# Variants of a nanobody against a Coriobacteriia toxin

Our target was a toxin from Coriobacteriia, possibly a single domain of it: MLFEYDEHKNESNIEKHKVSFEEAQEIWDDPDLIVLPARKRGEKRKLAIGATYAAIFSVVHTMRGEAIRLISARRATEKEVRRYEQGKNER

The starting nanobody, numbered sequentially rather than by an antibody scheme: QVQLVESGGGLVQAGGSLRLSCAASRYSLSRFDTAWFRRAPGKEREFVAAINRSGGSTYYADSVKGRFTISRDHAKNTVSLQMNSLRPEDTAVYYCAIGYPGVPLTEEEWYDYWGQGTRVTVSA

Predicted structure:
């Protein structure tokens, strides 16, 4: 699994959300990870919702070839957690 | 890196059958939803069939329902497409694709990893 991100965006994300992209990318090891469509004005983006040992995170990303490009990361909202739990039950 | 390899394509007469197989290296397909898409000459790629990561749900395009069956073999880490009662209009390059669960299974834009395709030709 290949990850990439802009270092300045990672620093901004840490300041704003108290989450590093390195911590957030761990959700891709979650076997229950779900991915939802996330578009902004026609720009194709995706929202990954998954767990680490510490928390459930929501990660906005896009694909660049086979690499996952992280755009923003934060703790999941209550609604996003419910979507994540629904995904686990629909397995 | 994920590599998907399709196999089983070829030339067959109308009314015949073929079985396509999709295998992944380095990853368990049981973590992903898997779909088959196809592209006929001069046309856009279209959805054929999908199976969710557990194998509990399957989906088919109207044009193939009753003739094609998608299935998963957890032990061999493969997904297969059994194609029966083939018609000339089924002629296309068939692609296997995988994506994480949670997105629409019939829309190609949400599948992250794709195979190179295998050609199916159905002669009249």
């Amino acid at each position: 699994m290949l990850f990439e991100y802009d270092e300045h965006k990672n620093e901004s994300n840490i300041e704003k959300h108290k989450v590093s992209f390195e911590e957030a990318q761990e959700i891709w090891d979650d076997p229950d990870l779900i991915v939802l469509p996330a578009r902004k004005r026609g720009e194709k983006r995706k929202l990954a919702i998954g767990a680490t040992y510490a928390a459930i995170f929501s990660v906005v990303h896009t694909m660049r070839g086979e690499a996952i490009r992280l755009i923003s990361a934060r703790r999941a909202t209550e609604k996003e957690v419910r979507r994540y739990e629904q995904g686990k039950n629909e397995r | 890196q994920v590599q998907l390899v399709e196999s089983g394509g070829g030339l067959v007469q109308a009314g015949g059958s073929l079985r396509l197989s999709c295998a992944a290296s380095r990853y368990s397909l049981s973590r992903f939803d898997t779909a088959w898409f196809r592209r006929a000459p001069g046309k856009e790629r279209e959805f054929v069939a999908a199976i969710n990561r557990s194998g509990g749900s399957t989906y088919y395009a109207d044009s193939v329902k009753g003739r094609f069956t998608i299935s998963r073999d957890h032990a061999k880490n493969t997904v297969s497409l059994q194609m029966n009662s083939l018609r000339p209009e089924d002629t296309a390059v068939y692609y296997c694709a995988i994506g994480y669960p949670g997105v629409p299974l019939t829309e190609e834009e949400w599948y992250d990893y794709w195979g190179q395709g295998t050609r199916v030709t159905v002669s009249a």

The structures and binding effects here are model predictions, so experiments might show something different.

## 1. S54W

The predicted change in binding for S54W was an increase. In the binder's CDR2 loop, Ser54 had rested against target Arg91. Tryptophan kept that contact, reached target Glu90 and hydrogen-bonded to its backbone, so its broad ring probably covered this end of the target better. Among other shifts, binder Arg53 left target Arg91, a like charge, and paired with Asp32, while binder Glu109 lost its salt bridge to target Arg39. This variant became the running best.

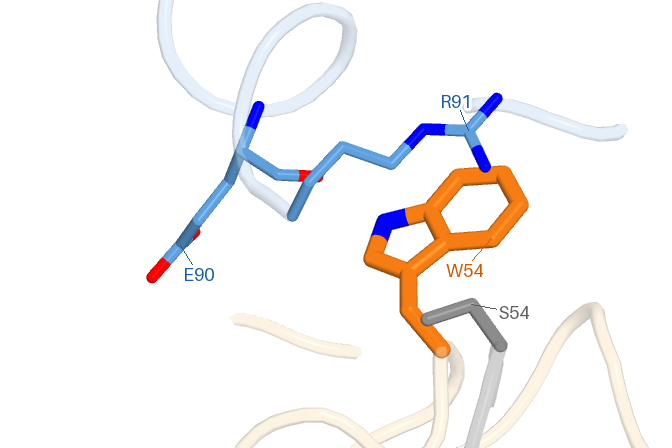
S54W, with the old side chain in gray, the new one in orange, and target Glu90 and Arg91 in blue. Dashes in these pictures mark polar contacts in a single prediction; the description keeps to bonds found in a majority of the models.

## 2. Y113N

Set against the running best, Y113N was predicted to bind better. In CDR3, binder Tyr113 had only grazed target Met1, Met63, Glu66 and Ile68, and asparagine made no lasting contact. Perhaps the ring had been more hindrance than help, but the contacts did not explain the gain. The mutation was carried forward with S54W.

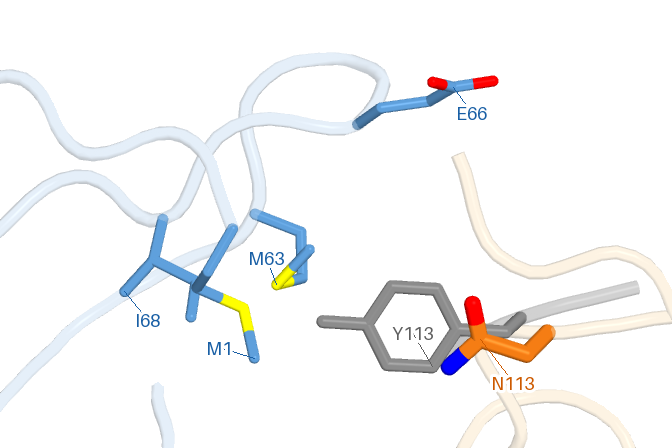
Y113N near target Met1, Met63, Glu66 and Ile68.

## 3. G56R and D112E

The binder was altered by G56R and D112E, and its modelled grip loosened greatly. Binder Arg56 gained a hydrogen bond to the backbone of target Arg91. Binder Glu112, like the aspartate before it, paired with target Lys46 and lay against Met63. Binder Val103 lost contact with target Leu36, but that hardly explained such a drop, and we cannot blame either mutation alone.

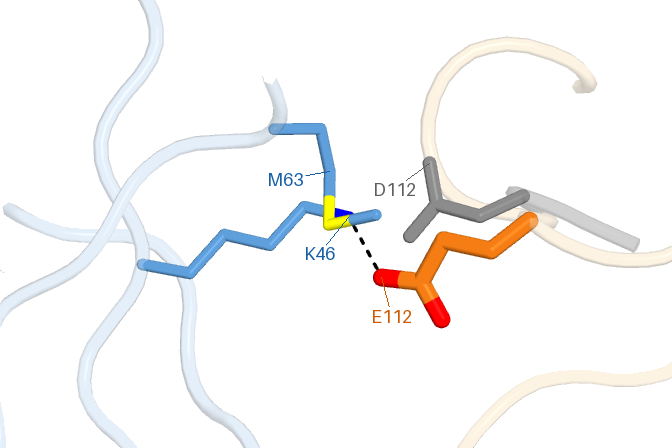
D112E beside target Lys46 and Met63.

## 4. P101N

According to the prediction, P101N bound far worse than the running best. Binder Pro101 had made a backbone-to-backbone hydrogen bond with Val35, on a target strand. With asparagine, no reliable pose emerged. Proline restricts backbone motion, so it may have held CDR3 in shape for that pairing.

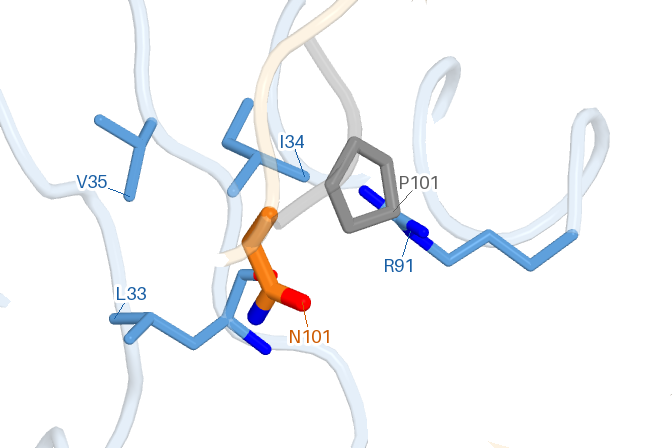
P101N with target Leu33, Ile34, Val35 and Arg91.

## 5. W54N and W110Y

As I read the prediction, W54N with W110Y was a large loss for binding. Binder Trp54 had covered target Gly87, Glu90 and Arg91, while binder Trp110 lay against target Pro37, Lys44 and Lys46. The variant could not be placed with confidence. Shrinking both side chains plausibly cost too much contact surface, though their shares were not separated.

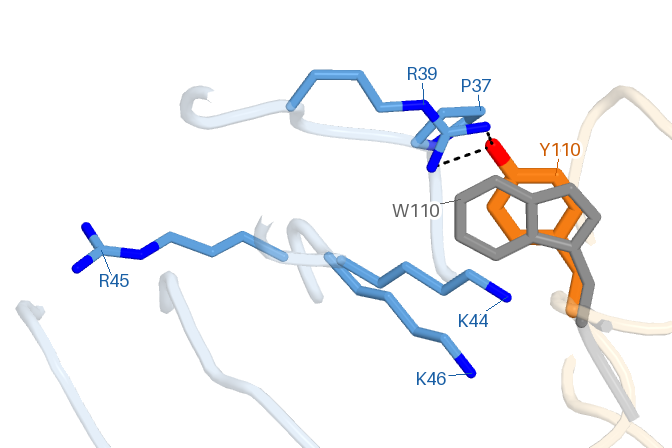
W110Y among target Pro37, Arg39, Lys44 and Lys46.

## 6. R31N

The expected effect of R31N on affinity was strongly detrimental. From CDR1, binder Arg31 had hydrogen-bonded to the backbone of target Trp28 and Asp30 and leaned on Pro31. The variant sat differently, with its Asn31 meeting target Met1 and Glu66 instead. Asparagine was probably too short to make arginine's bonds.

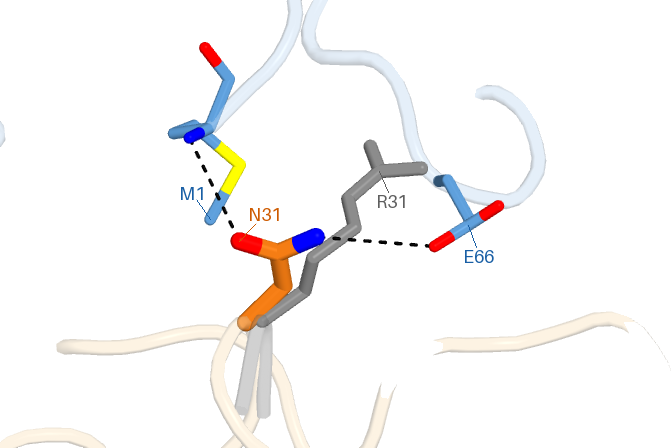
R31N near target Met1 and Glu66, with the old binder laid onto the new pose.

## 7. G102N

For G102N, the computed change in binding was a steep decrease. Binder Gly102 had just brushed target Val35, Leu36, Pro37 and Arg83, and the variant had no dependable pose. Remember that glycine fits tight spaces and allows unusual backbone angles; either property could have mattered here.

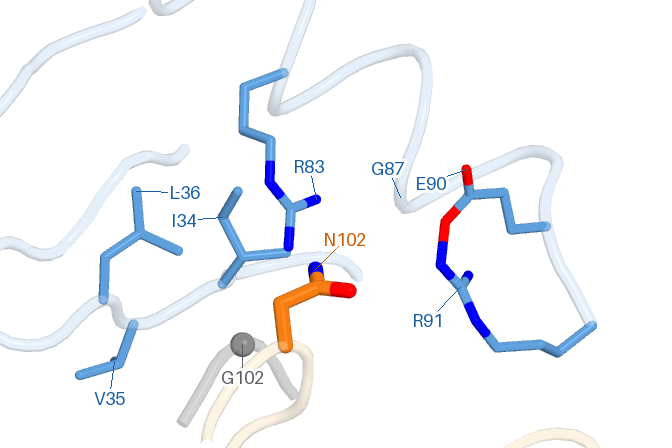
G102N laid onto the earlier pose, near target Val35, Leu36 and Arg83.

## 8. W54S and E109D

The W54S and E109D variant was compared with the running best, and its predicted binding was much worse. Its placement was uncertain. Returning to serine undid the earlier tryptophan substitution, a likely cost. Binder Glu109 had shared a backbone hydrogen bond with target Lys44, but the effect of shortening it was not isolated.

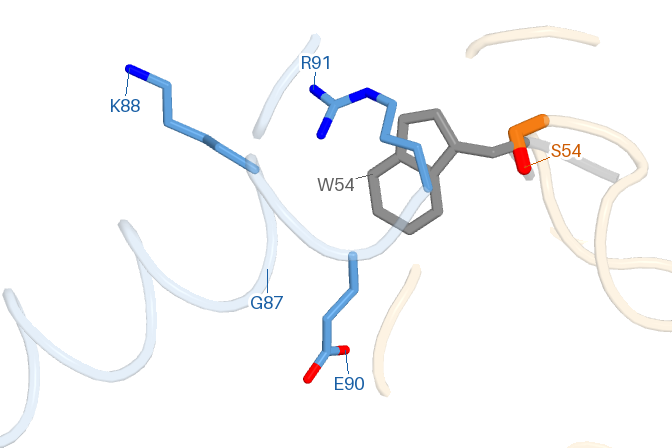
W54S beside target Gly87, Lys88, Glu90 and Arg91.

## 9. G102T

With G102T, the binder's predicted hold weakened sharply. Again, no convincing pose replaced glycine's light contact with the target strand. Threonine branches close to the backbone and asparagine does not, so their shared result suggested that the trouble lay in adding a side chain at all.

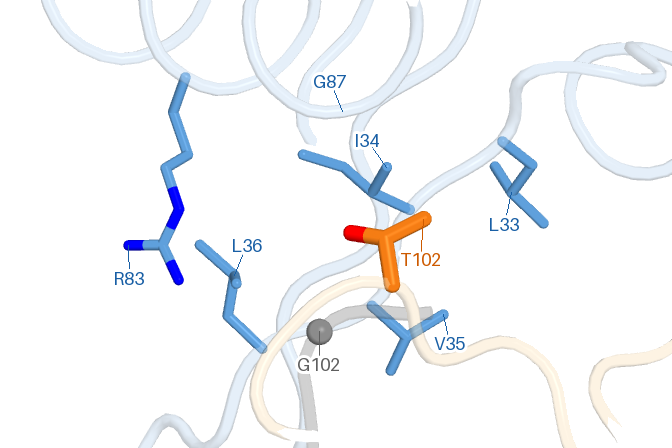
G102T with target Leu33 through Leu36, Arg83 and Gly87.

## 10. N52S and W54S

The prediction had the N52S and W54S variant binding far less well than the running best. Binder position 52 lost its faint contact with target Arg91, and binder Ser54 touched only that arginine. Binder Arg53 gave up its salt bridge with target Asp32 and bonded to the backbone of Gly87. This fitted the idea that Trp54 helped position its neighbour, although N52S may also have contributed.

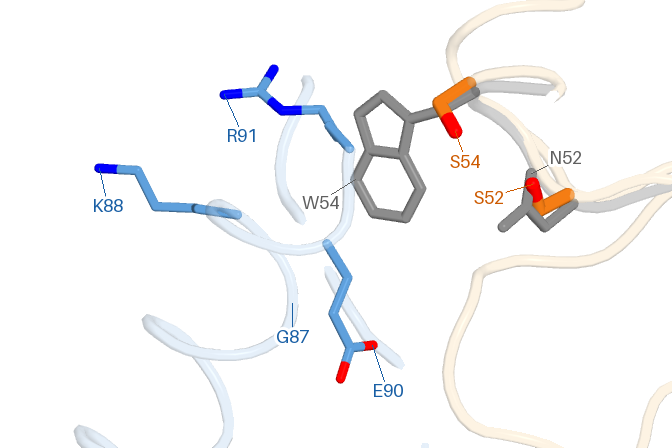
W54S and N52S near target Gly87, Lys88, Glu90 and Arg91.

## 11. R53G

I took R53G to be a major loss for predicted binding. Binder Arg53 had hydrogen-bonded to the backbone of target Pro31 and paired with the negative charge of Asp32. Glycine has no side chain for either job and may also have slackened CDR2. No trustworthy pose was found.

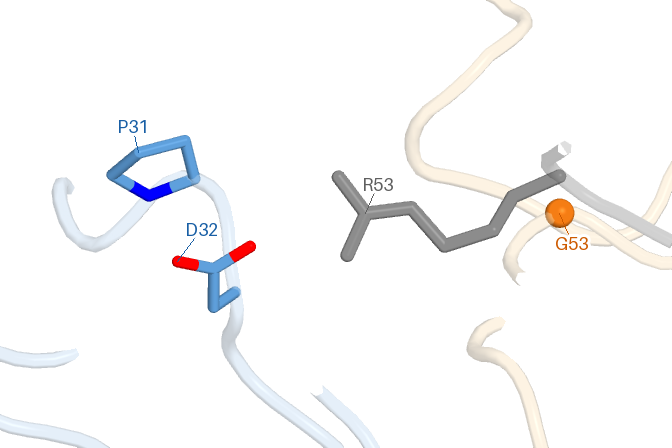
R53G laid onto the earlier pose, beside target Pro31 and Asp32.

## 12. G56S and V103M

The computed effect of G56S with V103M on affinity was beneficial. Where glycine had scarcely reached target Arg91, binder Ser56 rested against it and hydrogen-bonded to its backbone. Binder Met103 kept valine's backbone bond to target Val35 and its packing along Val35, Leu36 and Pro37, while the longer, flexible side chain also reached Lys46. Either addition could have helped, and both joined the running best.

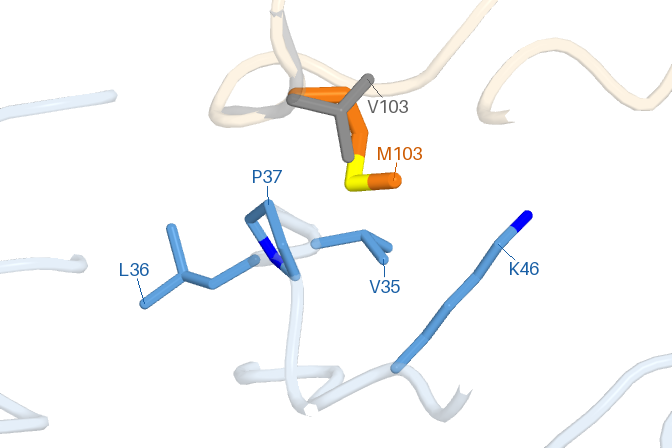
V103M against target Val35, Leu36, Pro37 and Lys46.

## 13. Y100W

The modelled change in binding for Y100W was a large decrease. Binder Tyr100 had nestled against a hydrophobic patch formed by target Trp28, Leu33 and Val35. Tryptophan instead met target Met1, Met63, Glu66 and Ile68, and binder Arg31 and Trp110 also lost contacts. Presumably the larger ring did not fit the original site.

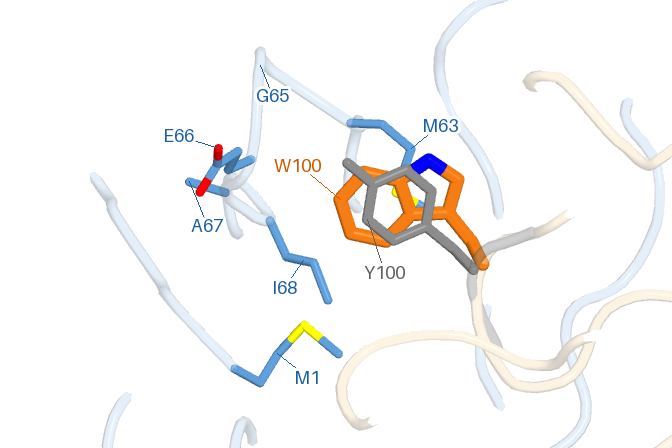
Y100W near target Met1, Met63, Glu66 and Ile68, with the old binder laid onto the new pose.

## 14. N52Y

Weighed against the running best, N52Y came out far worse in predicted binding. Neither residue at binder position 52 touched the target steadily, although binder Trp110 lost its backbone hydrogen bond with target Lys46. The contacts left the size of the loss unexplained; a bulky ring might have disturbed the binder's own loops.

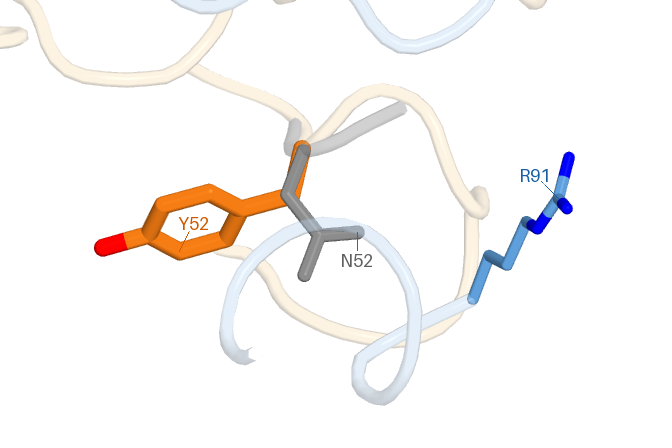
N52Y with target Arg91.

## 15. S57E

Changing the binder by S57E loosened its computed grip a great deal. Binder Ser57 had no persistent target contact, yet the variant lacked a reliable pose. The added charge or bulk may have unsettled CDR2, but the contacts offered no explanation.

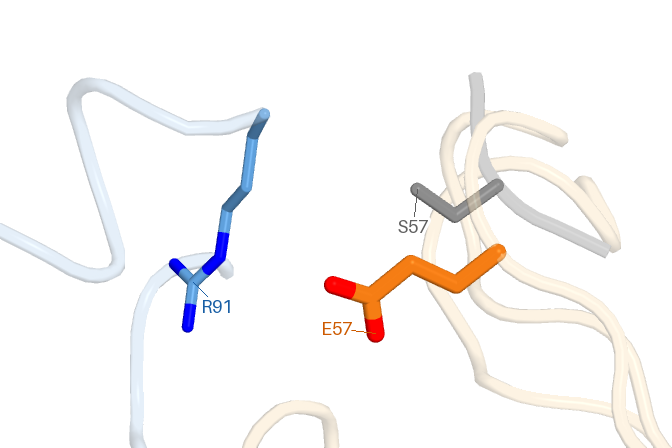
S57E with target Arg91.

## 16. Y100W and W110V

By the prediction, Y100W with W110V bound much more weakly than the running best. Its pose was unresolved. Binder Trp110 had spread across target Pro37, Arg39, Lys44 and Lys46, a span valine could hardly cover. But Y100W had already done badly alone, so we cannot say what W110V added.

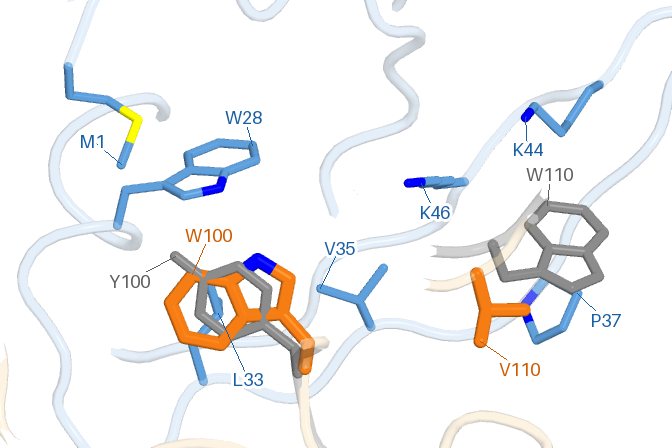
Y100W and W110V laid onto the earlier pose, near target Trp28, Leu33, Val35, Pro37, Lys44 and Lys46.

## 17. G102Y

To my eye, G102Y was a heavy loss for modelled binding. The variant found no credible placement. A ring where binder Gly102 had skimmed target Val35, Leu36 and Arg83 probably crowded the interface or distorted the loop, in keeping with the asparagine and threonine results.

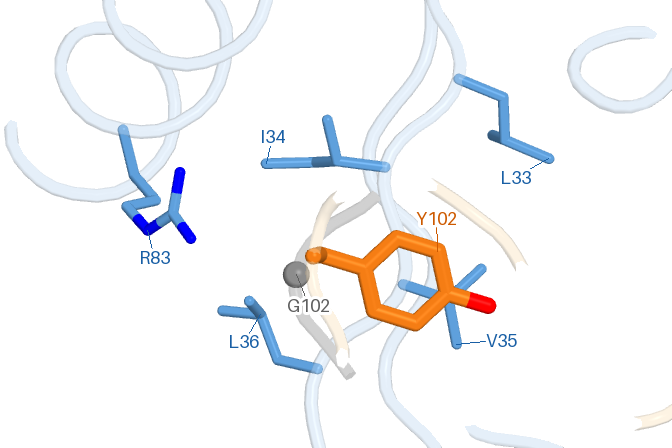
G102Y laid onto the earlier pose, near target Leu33 through Leu36 and Arg83.

## 18. R31Y and Y100F

The expected effect of R31Y with Y100F on affinity was severely detrimental. No pose could be assigned with confidence. The binder lost both the arginine that bonded to the backbone of target Trp28 and Asp30, and the hydroxyl of its own Tyr100. R31N gave us reason to suspect the former, but Y100F was never tested alone.

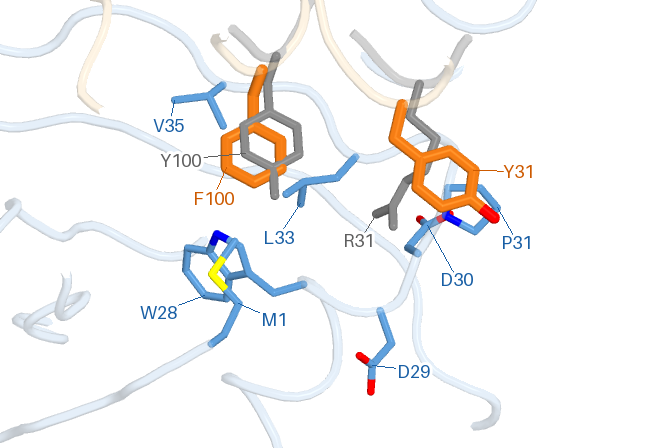
Y100F and R31Y near target Trp28, Asp30, Pro31, Leu33 and Val35.

## What this target wants from a binder

The best design overall was variant 12, carrying S54W, G56S, V103M and Y113N. It was predicted to bind far better than the start, with a confidently modelled interface.

Its sequence: QVQLVESGGGLVQAGGSLRLSCAASRYSLSRFDTAWFRRAPGKEREFVAAINRWGSSTYYADSVKGRFTISRDHAKNTVSLQMNSLRPEDTAVYYCAIGYPGMPLTEEEWYDNWGQGTRVTVSA

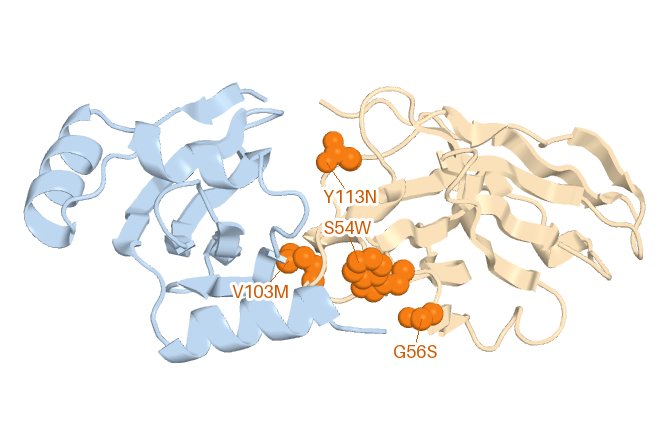
The final complex, with the target in pale blue, the binder in pale orange, and side chains that differ from the start as orange spheres.

So what should we take away? The predictions favored a CDR3 whose backbone paired with target Val35 through Pro101 and residue 103, with glycine between them. They favored binder Tyr100 on the hydrophobic patch around target Trp28, and hydrophobic bulk beside target Pro37, supplied by binder Met103 and Trp110. The binder's acidic Glu109 and Asp112 met target Arg39 and Lys46, respectively.

In the other loops, they favored binder Arg31 for reaching the target backbone, Arg53 for pairing with target Asp32, and Trp54 against target Glu90. The binder's small, polar Ser56 was favored in combination with Met103, and asparagine was preferred to tyrosine at 113.

They argued against adding a side chain at binder position 102, replacing Pro101, enlarging Tyr100, or shortening Arg31, Arg53 or Trp54. They also disfavored tyrosine at 52 and glutamate at 57, a reminder that a position without steady target contact is not necessarily free to change.